Designing a nanobody against a DALR anticodon-binding domain-containing protein

The target, from Vulcanisaeta distributa, possibly a single domain of the protein: MAEAVAVGAIRYSFLSVSPNKPLTFSWDKVLNLRQNSGPFVQYTYVRTNGILEKAGGEIPKLTQIPDSIANEERELILLLGEYPEVIARAAQELRLENIIEYVNRLSLVFNSYYEKYPVLNAEPGIREFRINLVNAVRVVLGNAMDILGIPRLRRM

The starting nanobody (VHH): QVQLQESGGGLVQAGGSLRLSCAASGTTAAILAKGWYRQAPGKERELVAGIRFDGSTEYADSVKGRFTISRDNAKNTVYLQMNSLKPEDTAVYYCAVTLGDDSLEVSSLDYWGQGTQVTVSS

Predicted complex (target, then binder):
Amino acid sequence: MAEAVAVGAIRYSFLSVSPNKPLTFSWDKVLNLRQNSGPFVQYTYVRTNGILEKAGGEIPKLTQIPDSIANEERELILLLGEYPEVIARAAQELRLENIIEYVNRLSLVFNSYYEKYPVLNAEPGIREFRINLVNAVRVVLGNAMDILGIPRLRRM
Amino acid sequence: QVQLQESGGGLVQAGGSLRLSCAASGTTAAILAKGWYRQAPGKERELVAGIRFDGSTEYADSVKGRFTISRDNAKNTVYLQMNSLKPEDTAVYYCAVTLGDDSLEVSSLDYWGQGTQVTVSS
Repeated sequence: MAEAVAVGAIRYSFLSVSPNKPLTFSWDKVLNLRQNSGPFVQYTYVRTNGILEKAGGEIPKLTQIPDSIANEERELILLLGEYPEVIARAAQELRLENIIEYVNRLSLVFNSYYEKYPVLNAEPGIREFRINLVNAVRVVLGNAMDILGIPRLRRM
Repeated sequence: QVQLQESGGGLVQAGGSLRLSCAASGTTAAILAKGWYRQAPGKERELVAGIRFDGSTEYADSVKGRFTISRDNAKNTVYLQMNSLKPEDTAVYYCAVTLGDDSLEVSSLDYWGQGTQVTVSS
């Protein structure tokens, strides 16, 4: 556990800067659980996985999208939709910092959303939509973390 | 389904020590917060000590300096070392965890153990 967190912090820090720029380590910055760190991204992934386990481990089939969705849900959906382009650009430019910026943004938007809106206690129909949204975040974030070499924290 | 197995409670003389253990099973997700809570007869359940994913800890004022929370992530286990026990520490002690939240508030905890009785005689 501690080794995986340390690897995440170090990987994120190195990948977040241009190749020619000096890297200055600050333990407060590389271990920041509120933004812009490997552990923050890892924390966000753990959160999504825990929510889905509390939901019973199965993702309900989503047959309808609610008539109205929150602004934060709209923002998450749009950001998730950007993921293929983010990956394509990173591959074209042979640079990973765009993916770093993306996972930080995704983590910030998701955590802000989760602090404001119930997922598991939402009304029927809305609950299923929100569980699927959480799962989409988990999948995209996990795949991006794999590309970045940031360990997924799946076990205690 | 998360399952919590508590152990280590019992009867002890004032000034004595006990170590409580709580083993978690039934989940592959990392636990974001875990804690020890207690409830004396006629009182509300209260946080005694908690530990978050990042290792940060929180203690009730009444136990600071006497109780220590720790964890063993390899065993999915959280411990409460209770030293210098007083009769007012007599209560049922509960282990509790949550998976999607790092709050230690009682209302935020999703999974609770059955509780273990701690009785401190004078």

The site was a largely helical surface running from target Pro39 to Lys54, with Tyr114, Leu33 and both ends of the target chain nearby. The binder's CDR1 lay against target Tyr43, Val46, Arg47, Asn49 and Glu53. CDR2 met a hydrophobic patch of target Leu33, Tyr43, Val46 and Leu153, while CDR3 reached target Arg47, Gly50, Glu53, Lys54 and Tyr114. Residues are numbered sequentially along each chain, not by an antibody scheme.

All structures and effects on binding were computed, not measured. Each mutant was built on, and compared with, the best design so far, called the working design.

1. The mutation was Ala29 to Leu in the binder's CDR1. The alanine had rested against target Asn49 and Glu53, and its backbone had hydrogen-bonded to the glutamate. Predicted binding was reduced, and the alanine was kept. The mutant could not be placed reliably on the target, so its contacts were unknown. A leucine may have been too bulky for a position so close to the helix.

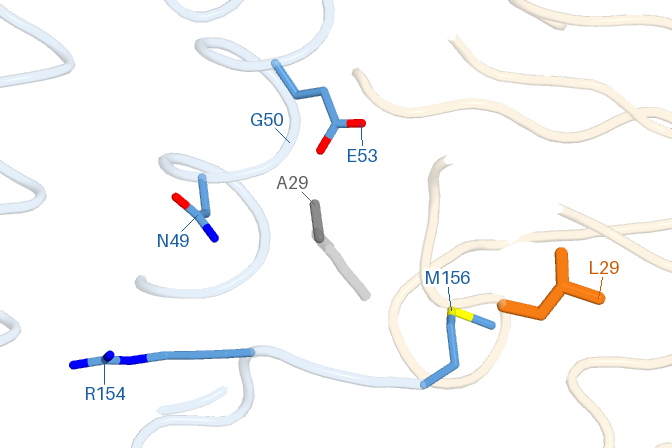
Binder Ala29 to Leu, overlaid on the earlier pose, with the old side chain gray, the new one orange, and target Asn49, Gly50, Glu53, Arg154 and Met156 blue. Each close-up shows one of several predicted models, with close polar atoms joined by dashes; the text follows the consensus of the predictions, so the two can differ.

2. Binder Asp102 to Glu lengthened a CDR3 side chain that had only grazed target Tyr43 and Arg47. This mutant came out behind in the prediction and was set aside. No dependable structure of the complex emerged. Since the charge was the same, length or flexibility presumably mattered, although such faint contacts did not explain the result.

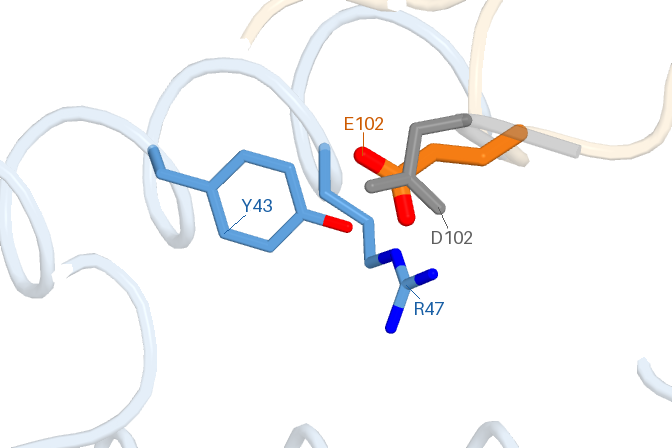
Binder Asp102 to Glu, beside target Tyr43 and Arg47.

3. Further along CDR3, binder Asp110 to Tyr replaced a residue that had lain against target Lys54 and formed a salt bridge with it. Computed binding went down, so the aspartate stayed. Where the tyrosine sat was uncertain. An aromatic ring can lie along a lysine but cannot balance its charge, making loss of the ion pair a likely cause.

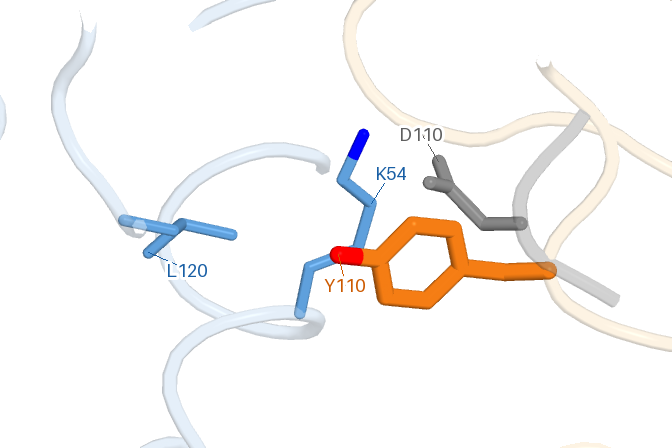
Binder Asp110 to Tyr, with target Lys54 and Leu120.

4. Binder Asp110 to Ser put a small polar residue in place of the same partner of target Lys54. Predicted affinity decreased, and the mutation was dropped. Again there was no trustworthy pose. A large and a small neutral residue had now both fallen behind, which suggested that the negative charge was what counted here.

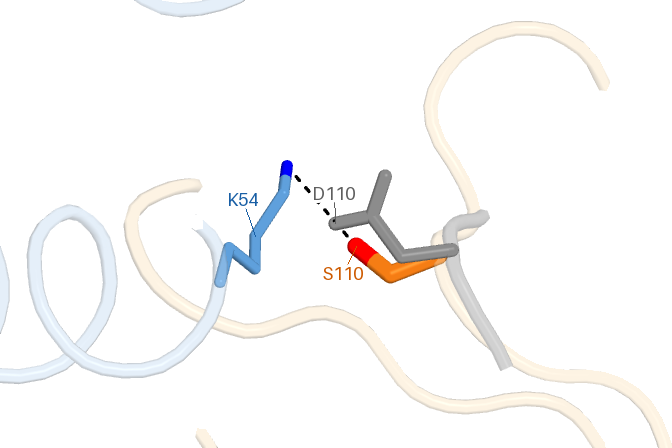
Binder Asp110 to Ser, with target Lys54.

5. This mutant combined binder Gly26 to Lys in CDR1 with Tyr111 to Ala in CDR3. The glycine had brushed target Glu53, and the tyrosine had brushed target Lys54. By the model, the mutant was less likely to bind, and neither mutation was retained. Its placement was unresolved. Either change might have disturbed the shape of a loop, but the sparse contacts offered no explanation.

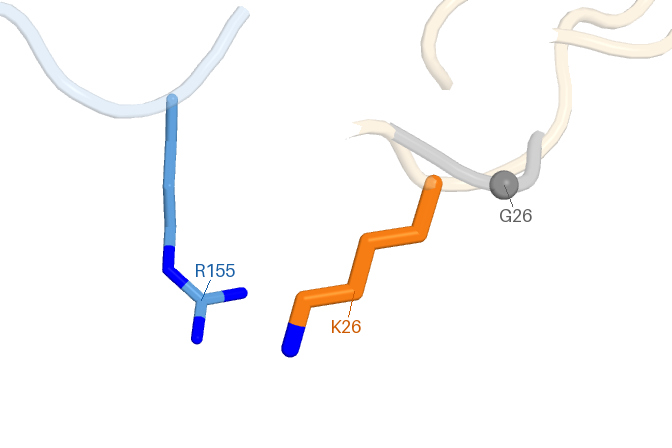
Binder Gly26 to Lys, overlaid on the earlier pose, with target Arg155.

6. Two mutations were made in the binder's CDR3, Gly100 to Trp and Asp102 to Gln. The glycine backbone had hydrogen-bonded to target Arg47 and Tyr114, while the aspartate had lightly touched target Tyr43 and Arg47. Predicted binding was reduced, leaving the starting sequence as the working design. No clear pose was found. Glycine lets a backbone approach its partner closely, which tryptophan may have prevented, though the lost charge could also have contributed.

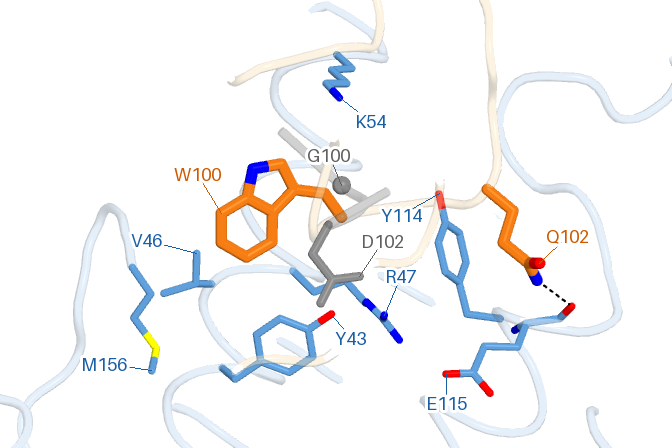
Binder Gly100 to Trp and Asp102 to Gln, among target residues including Tyr43, Val46, Arg47 and Tyr114.

7. In CDR1, binder Thr28 to Ile altered a residue whose backbone had hydrogen-bonded to target Glu53. Predicted affinity increased greatly, and this became the working design. The binder shifted, with the isoleucine itself only skimming target Arg154 and Arg155. Binder Gln1 gained a backbone hydrogen bond to target Glu53, and binder Thr27 settled against that glutamate. Binder Ala29 lost its bond to it and met target Arg154, while binder Ala30 left target Val46. The benefit probably came from this reseating more than from the isoleucine's own contacts.

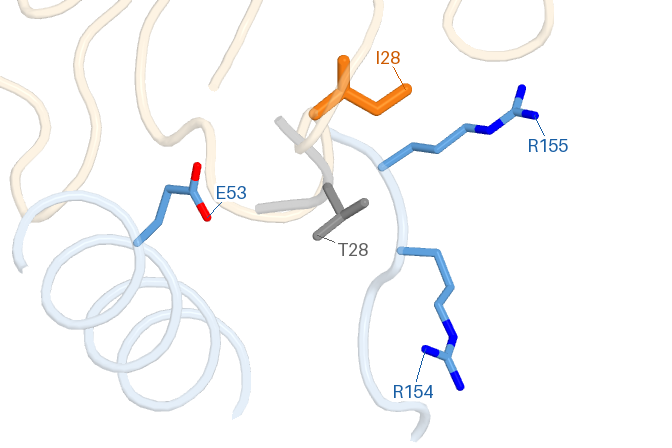
Binder Thr28 to Ile, with target Glu53, Arg154 and Arg155.

8. Binder Asp54 to Leu in CDR2 was paired with Gly100 to Phe in CDR3. The aspartate had leaned on target Leu33, and the glycine backbone had bonded to target Arg47. Computed binding went down sharply, and the pair was discarded. The complex was too uncertain to read. Crowding of the helix by a ring at binder position 100 was plausible, but could not be separated from the leucine's effect.

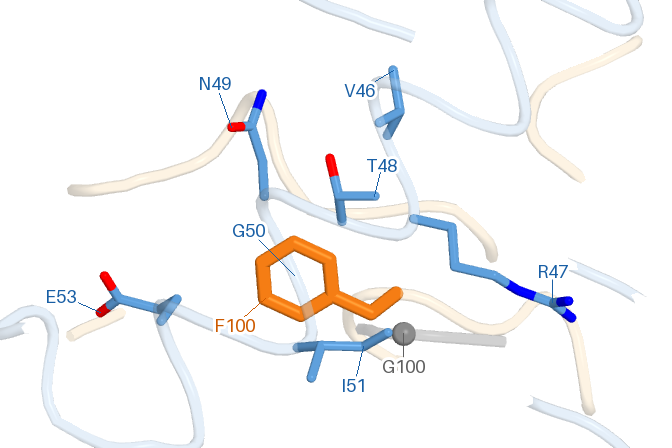
Binder Gly100 to Phe, overlaid on the earlier pose, with target Val46 through Ile51 and Glu53.

9. Binder Ile31 to Leu exchanged one isomer for another in CDR1, where the isoleucine had contacted target Met156. The mutant came out far behind in the prediction, and isoleucine remained. The new contacts could not be established. Isoleucine branches next to the backbone and leucine one carbon further out, so the loop may have depended on that shape as well as on hydrophobicity.

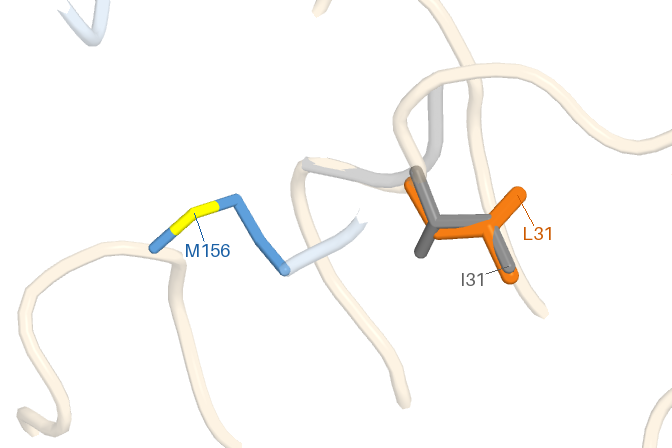
Binder Ile31 to Leu, beside target Met156.

10. The binder mutations were Ala29 to Gly and Asp54 to Tyr. The alanine had sat against target Arg154, their backbones hydrogen-bonded, and the aspartate had touched target Leu33. Predicted binding was improved, and both were carried forward. The glycine kept the backbone bond and added one to target Asn49. The tyrosine spread over target Leu33, Pro39 and Tyr43 and hydrogen-bonded to the Leu33 backbone. Binder Ile31 and Asp102 lost their packing against target Met156 and Tyr43, respectively. A ring with a polar tip seemed to suit this hydrophobic patch, though either mutation could have supplied the gain.

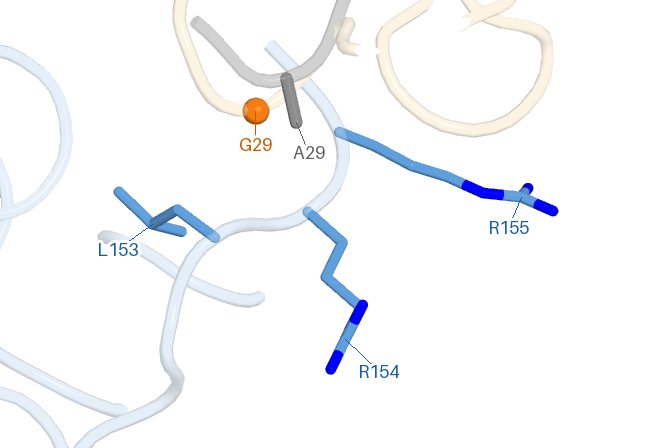
Binder Ala29 to Gly, with target Leu153, Arg154 and Arg155.

11. Binder Ala30 to Gly came with Gly100 to Ile. The alanine had rested on target Asn49, and the glycine had held its backbone bond to target Arg47. Predicted affinity decreased steeply, and the working design stood. No reliable arrangement was obtained. Every mutant with a bulky residue at binder position 100 had now lost ground, suggesting a lack of room, although each carried a second mutation.

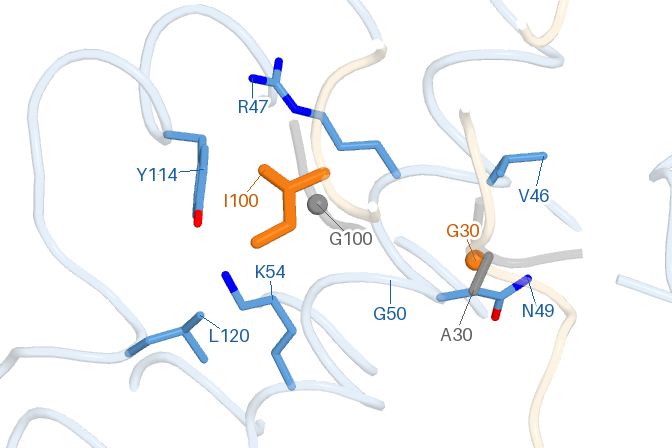
Binder Gly100 to Ile and Ala30 to Gly, among target residues including Arg47, Asn49, Gly50 and Tyr114.

12. Binder Thr27 to Ser was combined with Tyr54 to Arg. The threonine had touched and hydrogen-bonded to target Glu53, while the tyrosine had covered target Leu33, Pro39 and Tyr43. The mutant was much less likely to bind, by the model, and was not kept. Serine preserved both of the threonine's interactions. Arginine still reached target Leu33 and Tyr43, but lost Pro39 and the bond to the Leu33 backbone, pointing to the missing ring as the likelier cause.

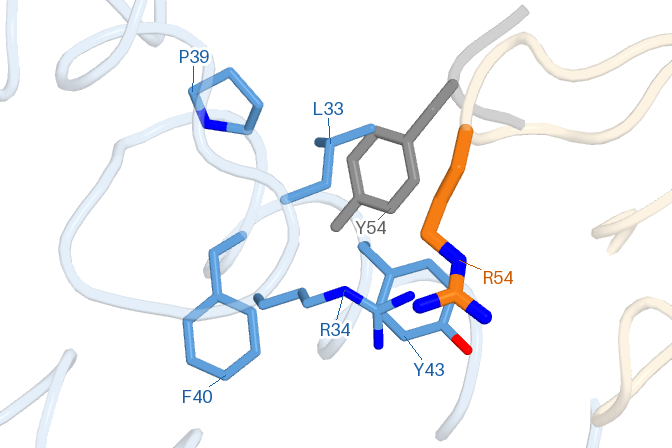
Binder Tyr54 to Arg, with target Leu33, Arg34, Pro39, Phe40 and Tyr43.

13. Binder Leu32 to Ile and Phe53 to Val changed hydrophobic residues in CDR1 and CDR2. The leucine had nestled against target Tyr43, Val46 and Arg47, and the phenylalanine against target Gln42, Tyr43, Leu153 and Met156. Predicted binding was greatly reduced, so both mutations were dropped. The mutant had no well-defined pose. Both replacements branch next to the backbone, and either may have reached the surface less well.

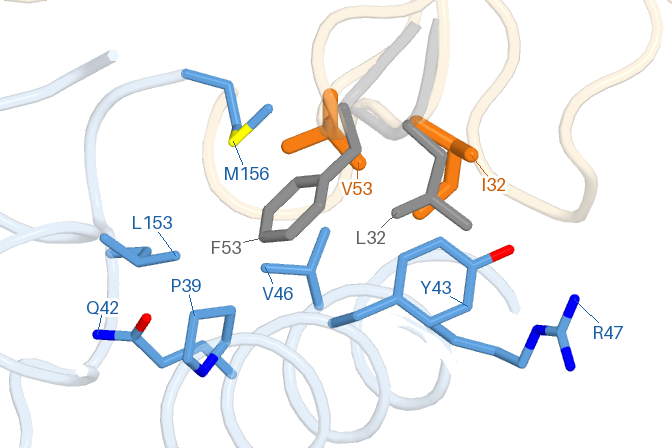
Binder Phe53 to Val and Leu32 to Ile, overlaid on the earlier pose, with target residues including Tyr43, Val46, Leu153 and Met156.

14. This mutant carried binder Tyr54 to Thr and Asp102 to Glu. The tyrosine had spanned target Leu33, Pro39 and Tyr43, and the aspartate had just reached target Tyr43. Computed binding went down a long way, and neither was adopted. The glutamate lay more fully against target Tyr43, but the threonine kept only Leu33, without the hydrogen bond. Uncovering the patch probably hurt, and the glutamate, unfavorable alone in mutant 2, may have added to the cost.

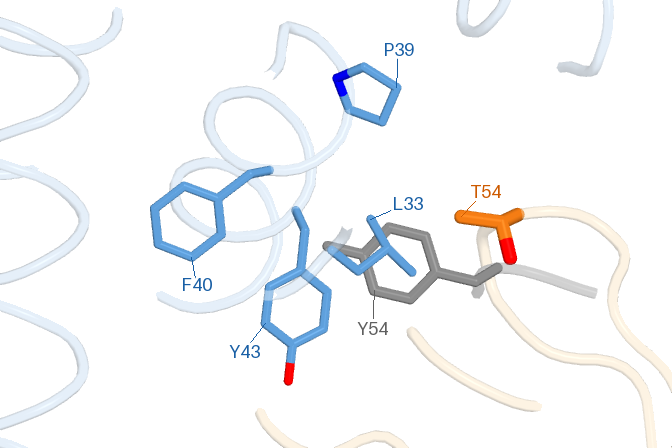
Binder Tyr54 to Thr, with target Leu33, Pro39, Phe40 and Tyr43.

15. Binder Ala30 to Gly was paired with Leu109 to Ala in CDR3. Ala30 had contacted target Asn49, whereas the leucine had made no consistent contact with the target. The mutant came out ahead in the prediction and became the working design. The glycine only grazed target Val46, Asn49 and Gly50, binder Ala109 found no steady partner, and binder Thr27 lost its packing against target Glu53. These contacts did not explain the gain. The result did suggest that the isoleucine had been the main liability in mutant 11.

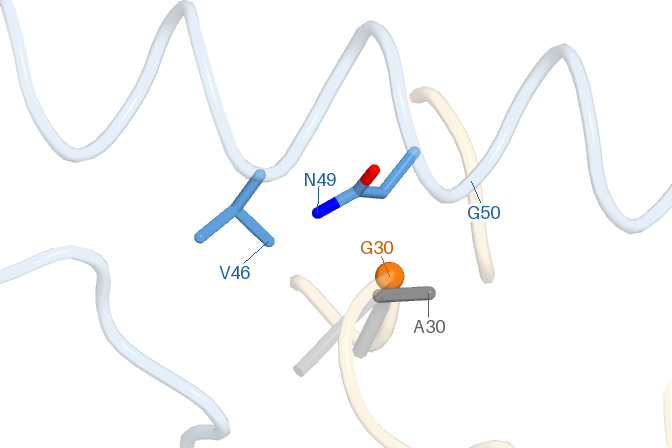
Binder Ala30 to Gly, with target Val46, Asn49 and Gly50.

16. Binder Phe53 to Leu replaced the CDR2 ring that had lain against target Gln42, Tyr43 and Leu153. Predicted affinity increased, and the mutation was kept. The leucine contacted target Met1, Tyr43 and Met156. Neighboring binder Tyr54 gained target Met1 and Val5 while giving up its bond to the Leu33 backbone, and binder Thr27 traded its hydrogen bond to target Glu53 for packing. Leucine probably stayed hydrophobic enough while letting the loop fit against the target's N-terminus, with more reach than the valine of mutant 13.

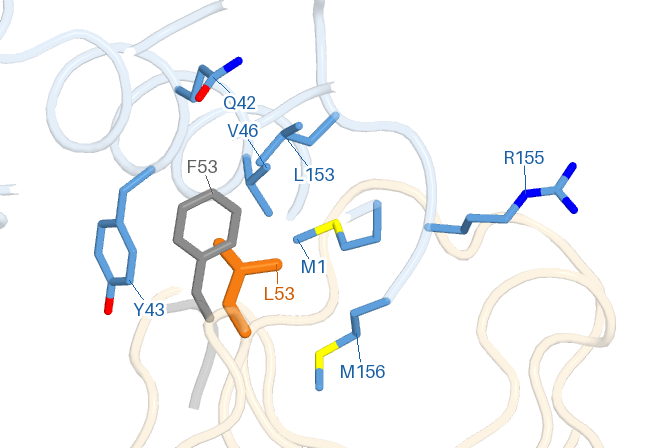
Binder Phe53 to Leu, among target residues including Met1, Gln42, Tyr43, Leu153 and Met156.

Mutant 16 was the best design overall, far ahead of the start in the prediction and with a confidently modelled interface. It carried Thr28 to Ile, Ala29 to Gly, Ala30 to Gly, Phe53 to Leu, Asp54 to Tyr and Leu109 to Ala.

Its sequence: QVQLQESGGGLVQAGGSLRLSCAASGTIGGILAKGWYRQAPGKERELVAGIRLYGSTEYADSVKGRFTISRDNAKNTVYLQMNSLKPEDTAVYYCAVTLGDDSLEVSSADYWGQGTQVTVSS

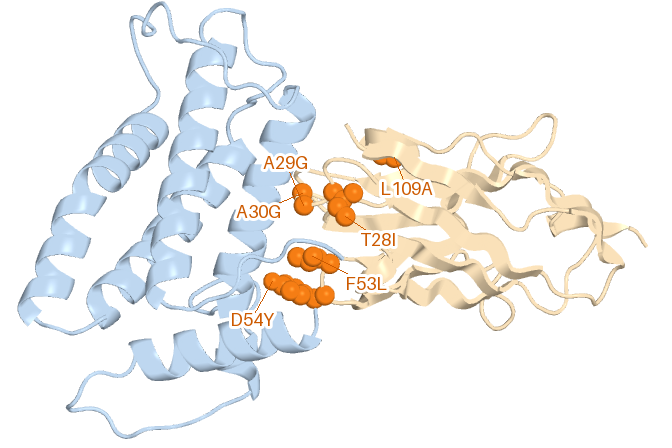
The whole final complex, with the target pale blue, the binder pale orange and side chains that differ from the start as orange spheres.

Against this target, the predictions favored hydrophobic cover around target Tyr43, supplied by binder Leu32, Leu53 and Tyr54. Leucine was preferred to phenylalanine at binder position 53. The tyrosine finally touched target Met1, Val5, Leu33, Pro39, Tyr43 and Leu153, and hydrogen-bonded to the backbones of Pro39 and Tyr43. In the binder's CDR1, they favored isoleucine at 28 and 31 and small residues at 29 and 30, although neither glycine was tested alone. In CDR3, they favored keeping binder Gly100, whose backbone bonded to target Arg47, binder Asp102, which ended hydrogen-bonded to target Tyr43, and binder Asp110 opposite target Lys54. Binder Leu99, never varied, covered target Gly50, Glu53 and Lys54.

The single mutants argued against leucine at binder position 29 or 31, glutamate at 102 and a neutral residue at 110. Less conclusively, because the mutations came in pairs, the predictions disfavored bulk at binder position 100, arginine or threonine at 54, and branching next to the backbone at 32 and 53.